# Substitutions in a nanobody against a Clostridium zinc-dependent phospholipase C family protein

Target sequence: MIPGTHLIISKIINEYIFKTTNFKLDYSSFAYGNIRPDIDKRYIKLQHTYEESINNIISYSYKLMKAKLSLKDFSEGLGVICHFICDYFCLQHSASYWKKNKLEHGLYELELHTKLIKLTGNRTLNIRYKCKKEENIEILIMKLRKSYNDEPVSIMRDITYSIIAGIEVSRIIIYSSKIYEEQLKLLKKR

Starting nanobody, numbered sequentially rather than by antibody convention: QVQLVESGGGLVQAGDSLRLSCAASGLSFSIYVMGWFRQAPGREREFVASIDDGGSTTYGTDSVKGRFAISRDNAKNTMYLQMNSLKPEDTAVYYCAAEPVVSSGGEYIYWGQGTQVTVSS

Predicted complex (target, then binder):
């Protein structure tokens, strides 16, 4: 996905996370994390495909859960994870995608981005989805990728699965995090 | 390949009840809003009811609400429409459809072939 697509998706995920978890991210830091892998040379060398990066992303997710971080640092780290998770549900990042035609690749990414603009520009975006009770990120992603790969190729498939995967992974990380645990303790104290 | 197959249509008399089924293959219900549409001869296709993954329902008109009940069984990848107190104006081809849970609304991308419901007076 292009950086502009990641930014639109980051806004959608952030709004839905707040609605479903009552946990407010630092959006500026979360948005930056969602584009950082495309603009930071350290991440540009890491392939954004499932097969090449999933073990690194799972490891990073557990580090993020255990670490005592500021809201800004937590939100940025979560954004980086969401960037890779969303790319796992994008046709151009599929290991089975054989076409190396840059024009077709760019046109697909432009079509996907244009569709997202239409979905968000009219203020009628509706996400009618109830988060599952799955707490294992790897199991969740395997189930979603099985369904994704079984479904016919379409831009709406990529948009739907990338957003749902980003929301579900973010929910799991937030509920298991030290920063969320501390928020709960403060609420109970009142 | 995604397939939506309707069943349970037929000829009934006014006041009767009928239950439609929609069986899906090649997609997971968990990321789709499932819906029923109907089209009477010479009229535009109209929205009847929808149900999201969490079981929240929406109905197209007040005349349908209270008489029709939509439900889903995600384990069977099957959706249902229970139609009670049927009227001649309910005569139509009924279509099963699927819309991604992420949408601006009304973007149903998979459609069944339909099942005929005829209500005689």
């Amino acid at each position: 996905m292009i950086p502009g697509t990641h930014l639109i998706i980051s806004k959608i995920i952030n709004e839905y996370i707040f609605k479903t978890t009552n946990f407010k991210l630092d959006y500026s830091s979360f948005a930056y994390g969602n584009i950082r892998p495309d603009i930071d040379k350290r991440y540009i060398k890491l392939q954004h495909t499932y097969e090449e990066s999933i073990n690194n992303i799972i490891s990073y997710s557990y580090k993020l859960m255990k670490a005592k971080l500021s809201l800004k640092d937590f939100s940025e780290g979560l954004g980086v994870i969401c960037h890779f998770i969303c790319d796992y549900f994008c046709l151009q990042h599929s290991a089975s995608y054989w076409k190396k035609n840059k024009l077709e690749h760019g046109l697909y990414e432009l079509e996907l981005h244009t569709k997202l603009i239409k979905l968000t520009g009219n203020r009628t975006l509706n996400i009618r989805y109830k988060c599952k009770k799955e707490e294992n990120i790897e199991i969740l992603i395997m189930k979603l990728r099985k369904s994704y790969n079984d479904e016919p190729v379409s831009i709406m498939r990529d948009i739907t699965y990338s957003i749902i995967a980003g929301i579900e992974v973010s929910r799991i990380i937030i509920y298991s995090s030290k920063i969320y645990e501390e928020q709960l303790k403060l609420l109970k104290k009142r | 390949q995604v397939q939506l197959v309707e069943s349970g249509g037929g000829l009934v008399q006014a006041g009767d009840s009928l239950r439609l089924s929609c069986a899906a293959s090649g997609l997971s219900f968990s990321i789709y809003v499932m819906g029923w549409f109907r089209q009477a001869p010479g009229r535009e296709r109209e929205f009847v009811a929808s149900i999201d993954d969490g079981g929240s329902t929406t109905y197209g008109t007040d005349s349908v609400k209270g008489r029709f009940a939509i439900s889903r069984d995600n384990a069977k990848n099957t959706m249902y429409l229970q139609m009670n107190s049927l009227k001649p104006e309910d005569t139509a081809v009924y279509y099963c459809a699927a819309e991604p849970v992420v949408s601006s609304g009304g973007e149903y991308i998979y459609w069944g072939q339909g099942t005929q419901v005829t209500v005689s007076s």

All structures and binding outcomes here are computed predictions, not measurements.

## Glu99→Gly

The starting nanobody is the first template. Its Glu99, in CDR3, forms a salt bridge with Arg128 in a target loop. Relative to the template, this mutant's predicted affinity is lowered. Glycine makes no steady contact, and new contacts from binder Ser28, Ser50 and Ser104 apparently cannot replace the charge pair.

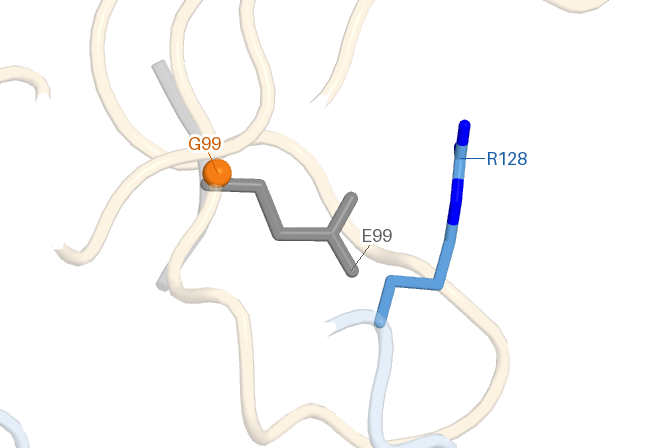
Glu99→Gly beside target Arg128, with the old side chain gray, the new one orange and target residues blue. The close-ups each come from a single predicted structure, whose polar contacts are dashed; the discussion ignores those that don't recur across predictions.

## Val33→Ile + Val102→Leu

Val33 in CDR1 rests against target Arg128, while Val102 in CDR3 nestles among target Leu125, Thr160, Ile163 and Ile164. Predicted binding decreases sharply. No reliable bound structure emerges. Both substitutions add bulk, so crowding is possible, but neither can be singled out.

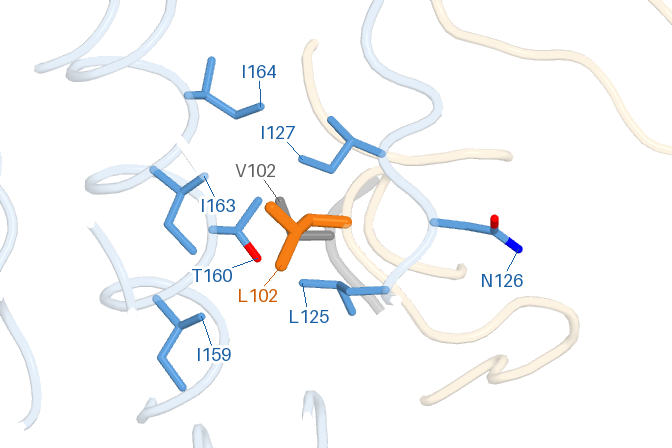
Val102→Leu among target Leu125, Ile127, Thr160, Ile163 and Ile164.

## Ser104→Phe

Ser104 in CDR3 only grazes target Leu119, Thr124 and Leu125. The prediction is a severe impairment. The mutant cannot be placed confidently on the target. Despite the nearby leucines, a rigid aromatic ring may be too bulky here.

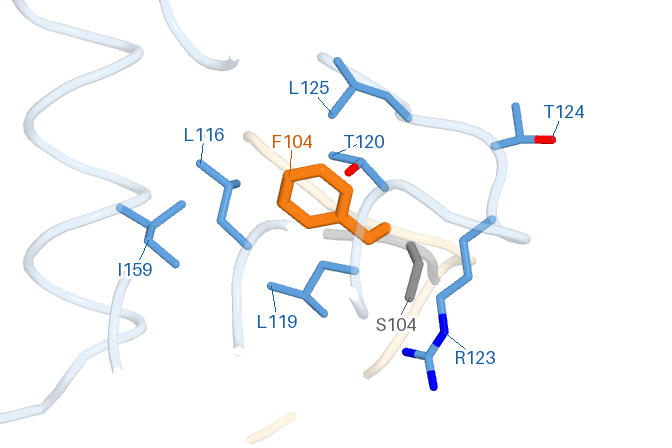
Ser104→Phe near target Leu119, Arg123, Thr124 and Leu125.

## Asp52→Ser + Ser103→Arg

Asp52 in CDR2 brushes target Arg128, and Ser103 in CDR3 pairs backbone to backbone with target Asn126. This mutant is expected to bind far worse. Its placement is uncertain, but removing a negative charge and adding a positive one near Arg128 could be unfavorable.

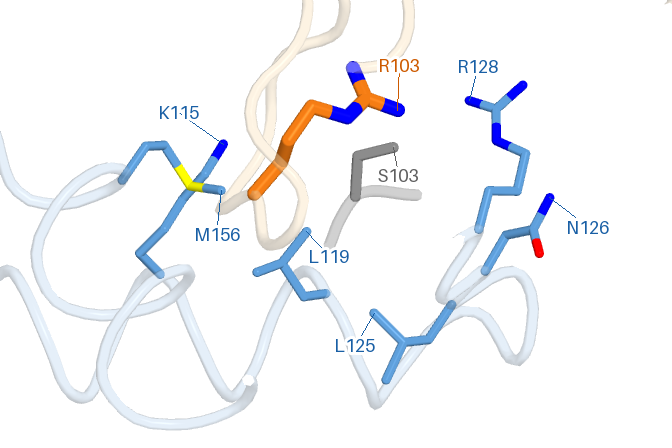
Ser103→Arg, laid onto the template's pose, near target Asn126 and Arg128.

## Tyr32→Phe + Val102→Leu

Tyr32 in CDR1 lies against target Glu151 and hydrogen-bonds to it, while Val102 occupies its largely hydrophobic patch. Modelled affinity falls far below the template's. No dependable complex is found. Phenylalanine lacks the hydroxyl for that bond, though the leucine may share responsibility.

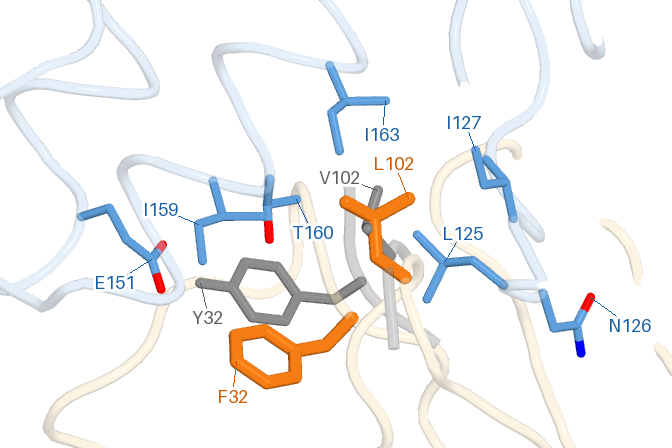
Tyr32→Phe + Val102→Leu with target Glu151, Leu125, Thr160 and Ile163.

## Gly54→Asn + Glu99→Pro

Gly54 in CDR2 lightly touches target Lys130, and Glu99 supplies the salt bridge to Arg128. The computed change in binding is a large decrease. There is no trustworthy pose to inspect. Proline cannot form the salt bridge, and either substitution might distort its loop.

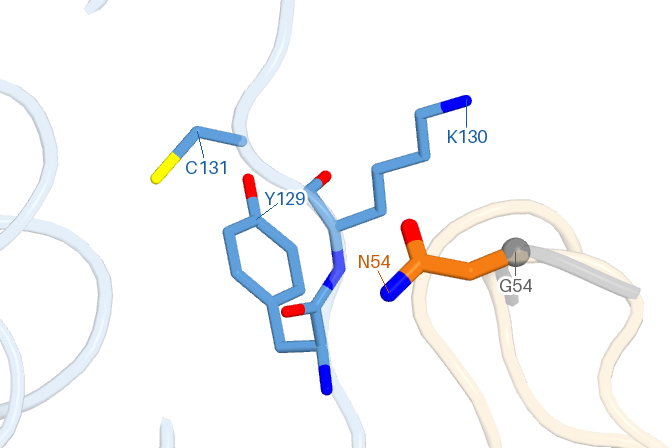
Gly54→Asn, laid onto the template's pose, beside target Tyr129, Lys130 and Cys131.

## Asp52→Glu + Val102→Leu

Asp52 sits just within reach of target Arg128, and Val102 contacts target Leu125 and the helix bearing Thr160. The model indicates a probable impairment. The longer Glu52 settles against Arg128. Leu102 keeps Thr160 and Ile163 but trades Leu125 and Ile164 for Ile127 and Ile159, while binder Ser103 loses its backbone bond to Asn126. Every mutant containing Leu102 has fared worse, suggesting, without isolating the cause, that leucine fits poorly.

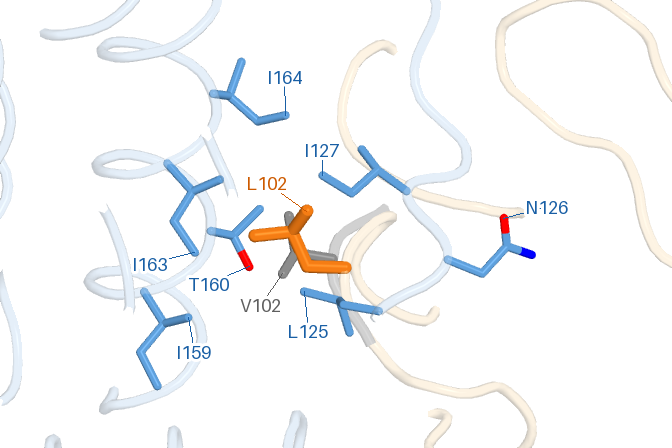
Val102→Leu with target Leu125, Asn126, Ile127, Ile159, Thr160, Ile163 and Ile164.

## Gly54→Glu + Ser104→Ile

Gly54 and Ser104 make only glancing contacts, near target Lys130 and Leu119 respectively. With both substitutions in place, the nanobody is predicted to bind much worse. Glu54 forms a salt bridge with target Lys132, and Ile104 meets Leu119, Thr120 and Arg123. However, binder Val2 leaves target Pro152, and Tyr32 loses Glu151, which binder Ser28 and Ile31 now contact. Attractive local gains may be displacing the rest of the interface.

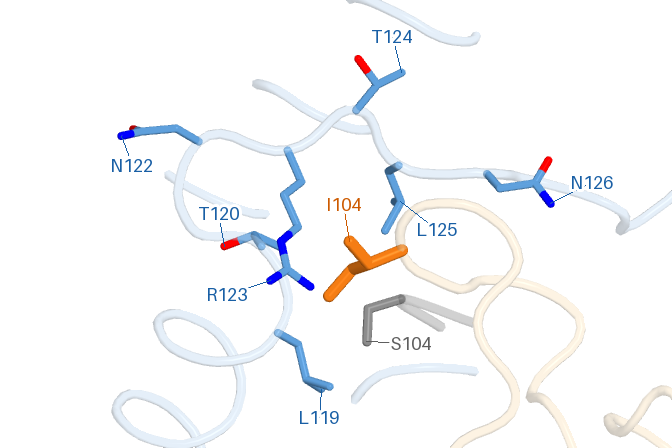
Ser104→Ile near target Leu119, Thr120 and Arg123.

## Ser50→Trp + Pro100→His

Ser50 in CDR2 has no stable target contact, while Pro100 in CDR3 leans on target helix residues Met156 and Thr160. Predicted affinity is greatly lowered. No convincing bound arrangement results. Tryptophan's bulk or the loss of proline's backbone constraint could be responsible.

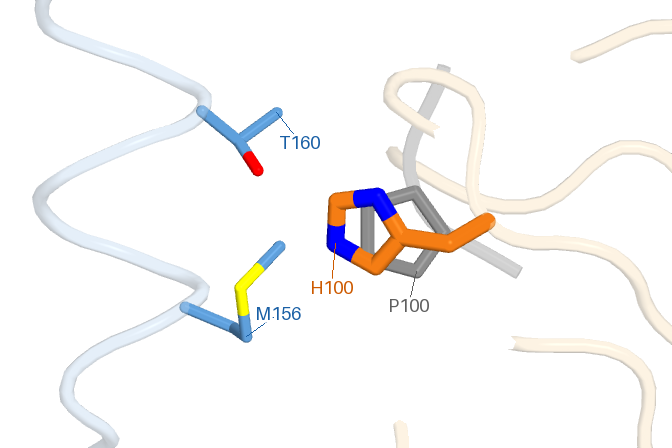
Pro100→His beside target Met156 and Thr160.

## Ile31→Asn + Gly105→Ser

Ile31 in CDR1 covers target Thr160 and Tyr161, and Gly105 in CDR3 skims Arg128. Computed binding decreases steeply. Asn31 contacts target Ile164 instead, binder Val102 loses that residue, and Ser105 hydrogen-bonds to target Asn126. A polar amide probably suits this helix face poorly, although the substitutions are not tested separately.

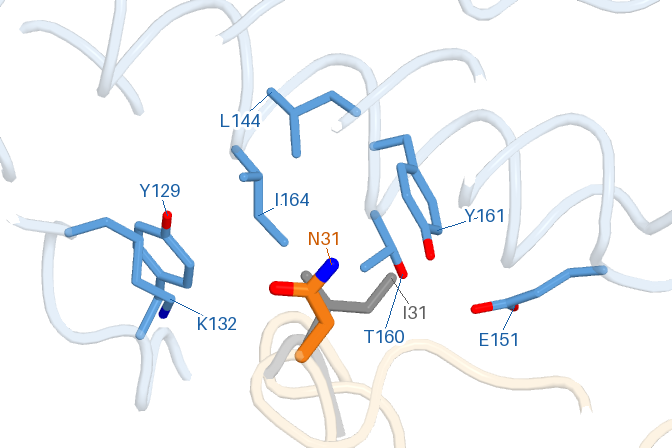
Ile31→Asn near target Thr160, Tyr161 and Ile164.

## Val33→Gln

Val33 offers target Arg128 a small nonpolar surface. This substitution is a probable impairment in the model. Gln33 keeps the contact and adds a hydrogen bond to Arg128, so the contacts do not explain the loss. The position may simply favor a compact side chain.

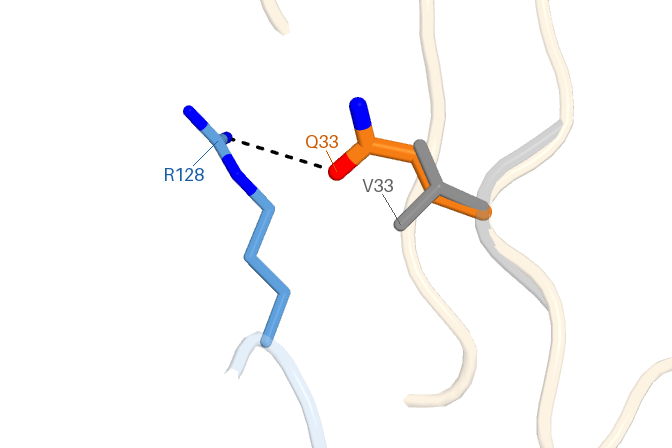
Val33→Gln beside target Arg128.

## Asp52→Phe + Gly105→Arg

Asp52 and Gly105 both lie at the fringe of target Arg128. The mutant is expected to bind about as well as the template, which stays unchanged. Phe52 rests on Arg128 and Tyr129, whereas Arg105 only grazes target Arg123 and Asn126. Both may be tolerated, or their effects may cancel.

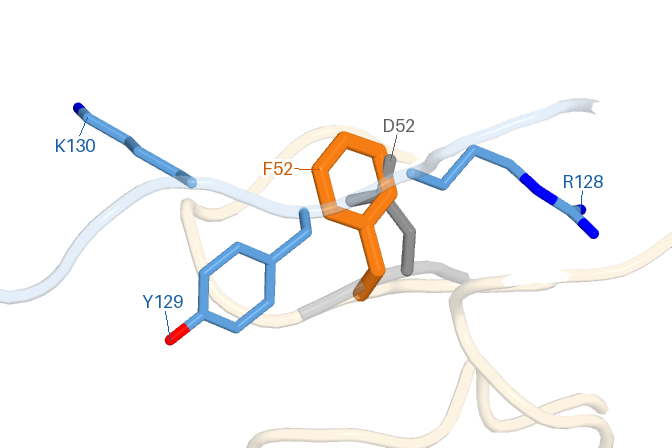
Asp52→Phe near target Arg128, Tyr129 and Lys130.

## Asp52→Glu + Ser104→Gln

Asp52 scarcely reaches target Arg128, and Ser104 scarcely reaches Leu119. Predicted affinity is raised, and this mutant becomes the template. Glu52 lies against Arg128. Gln104 contacts target Leu119 and Arg123 and hydrogen-bonds to the backbones of Lys118 and Leu119. Its flexible, polar-tipped chain may suit this site better than phenylalanine or isoleucine, though Glu52 may also contribute.

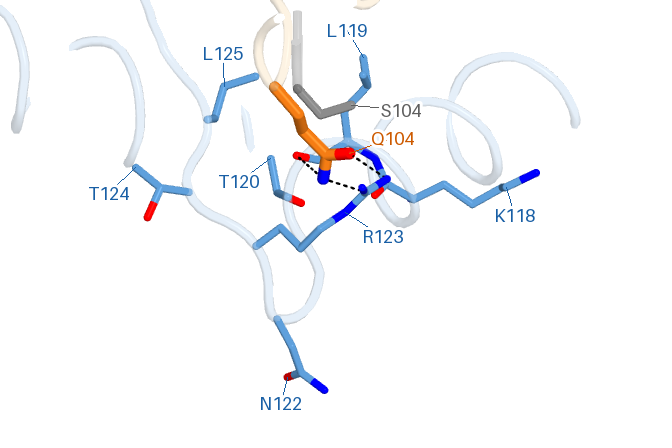
Ser104→Gln with target Lys118, Leu119 and Arg123.

## Asp53→Asn

Asp53 in CDR2 forms a salt bridge with target Lys132. Modelled binding increases, so Asn53 joins the template. The neutral amide gives up the bridge, settles against target Tyr129 and Lys130, and hydrogen-bonds to the Lys130 backbone. A close fit to this loop seems worth more than that charge pair.

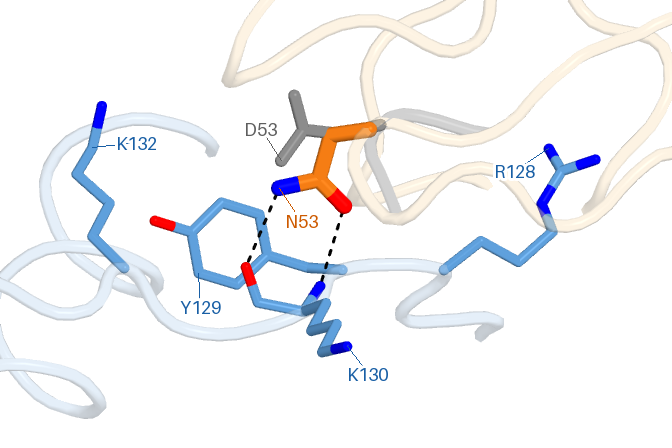
Asp53→Asn with target Tyr129, Lys130 and Lys132.

## Ile31→Leu

Ile31 sits against target Thr160 and Tyr161. The prediction is essentially a tie, and the template keeps isoleucine. Leu31 additionally reaches target Tyr129 and Ile164, and binder Ser28 meets Tyr161, but Gln104 loses Arg123. Either hydrophobic isomer appears to serve.

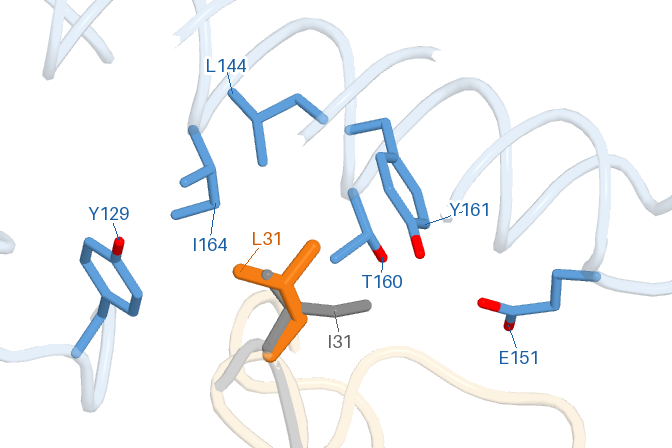
Ile31→Leu among target Tyr129, Thr160, Tyr161 and Ile164.

## Ser28→Gly + Gly105→Pro

Ser28 in CDR1 brushes target Ser147 and Tyr161, while Gly105 brushes Asn126 and Arg128. The nanobody is predicted to bind better, and both substitutions are kept. The Gly28 backbone hydrogen-bonds to Tyr161, and Pro105 rests on Arg128. Binder Ile31 gains Tyr129 and Ile164, and Pro100 regains Thr160, while Val102 loses Leu125 and Ile164 and Ser103 loses its Asn126 bond. Glycine may let CDR1 approach more closely and proline may stiffen CDR3, but their contributions cannot be separated.

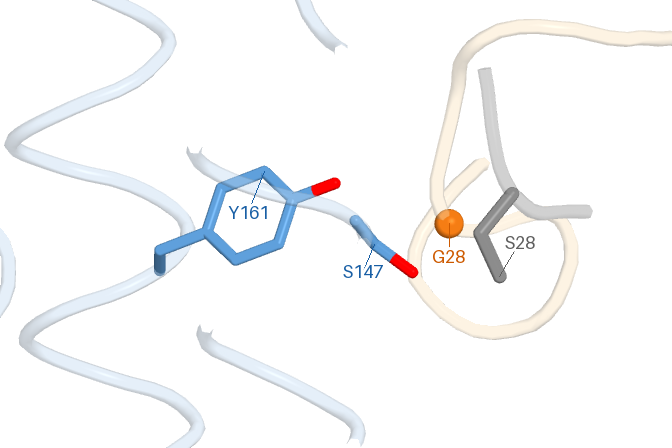
Ser28→Gly near target Ser147 and Tyr161.

## What this target wants from a binder

The best design carries Ser28→Gly + Asp52→Glu + Asp53→Asn + Ser104→Gln + Gly105→Pro. It has a confidently modelled interface and is predicted to bind far better than the starting nanobody.

Final sequence: QVQLVESGGGLVQAGDSLRLSCAASGLGFSIYVMGWFRQAPGREREFVASIENGGSTTYGTDSVKGRFAISRDNAKNTMYLQMNSLKPEDTAVYYCAAEPVVSQPGEYIYWGQGTQVTVSS

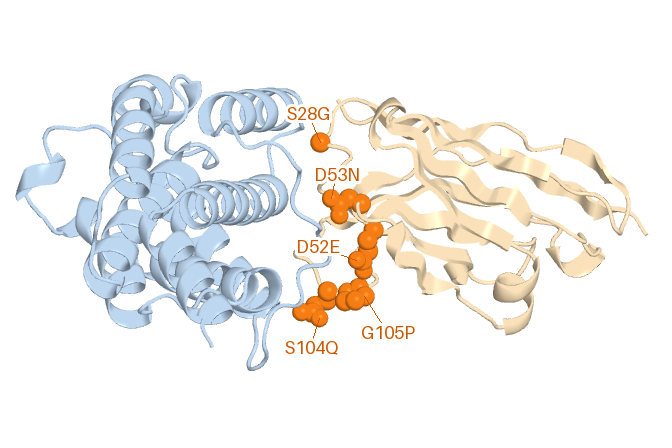
The final complex, with the target pale blue, the binder pale orange and side chains that differ from the start as orange spheres.

The predictions favor surrounding target Arg128. Binder Glu99 supplies a negative charge, a compact Val33 packs alongside Glu52 and Pro105, and Val101 and Ser103 hydrogen-bond to it through their backbones. Further along that target loop, neutral Asn53 is preferred to aspartate.

Against the target helix running through Met156, Thr160, Ile163 and Ile164, they favor modest nonpolar side chains: isoleucine or leucine at binder position 31, proline at 100, and valine at 101 and 102. Polar contacts complete the interface, with binder Tyr32 and Tyr110 bonding to target Glu151, Ser30 to Lys132, Gly28 to Tyr161 and Gln104 to the Leu119 backbone.

The clearest substitutions to avoid are Glu99→Gly, Val33→Gln and Ser104→Phe, each unfavorable alone. Leu102, Asn31 and replacements of Gly54 are suspect, though tested only in pairs. In these predictions, an added hydrogen bond or salt bridge does not by itself make a better design.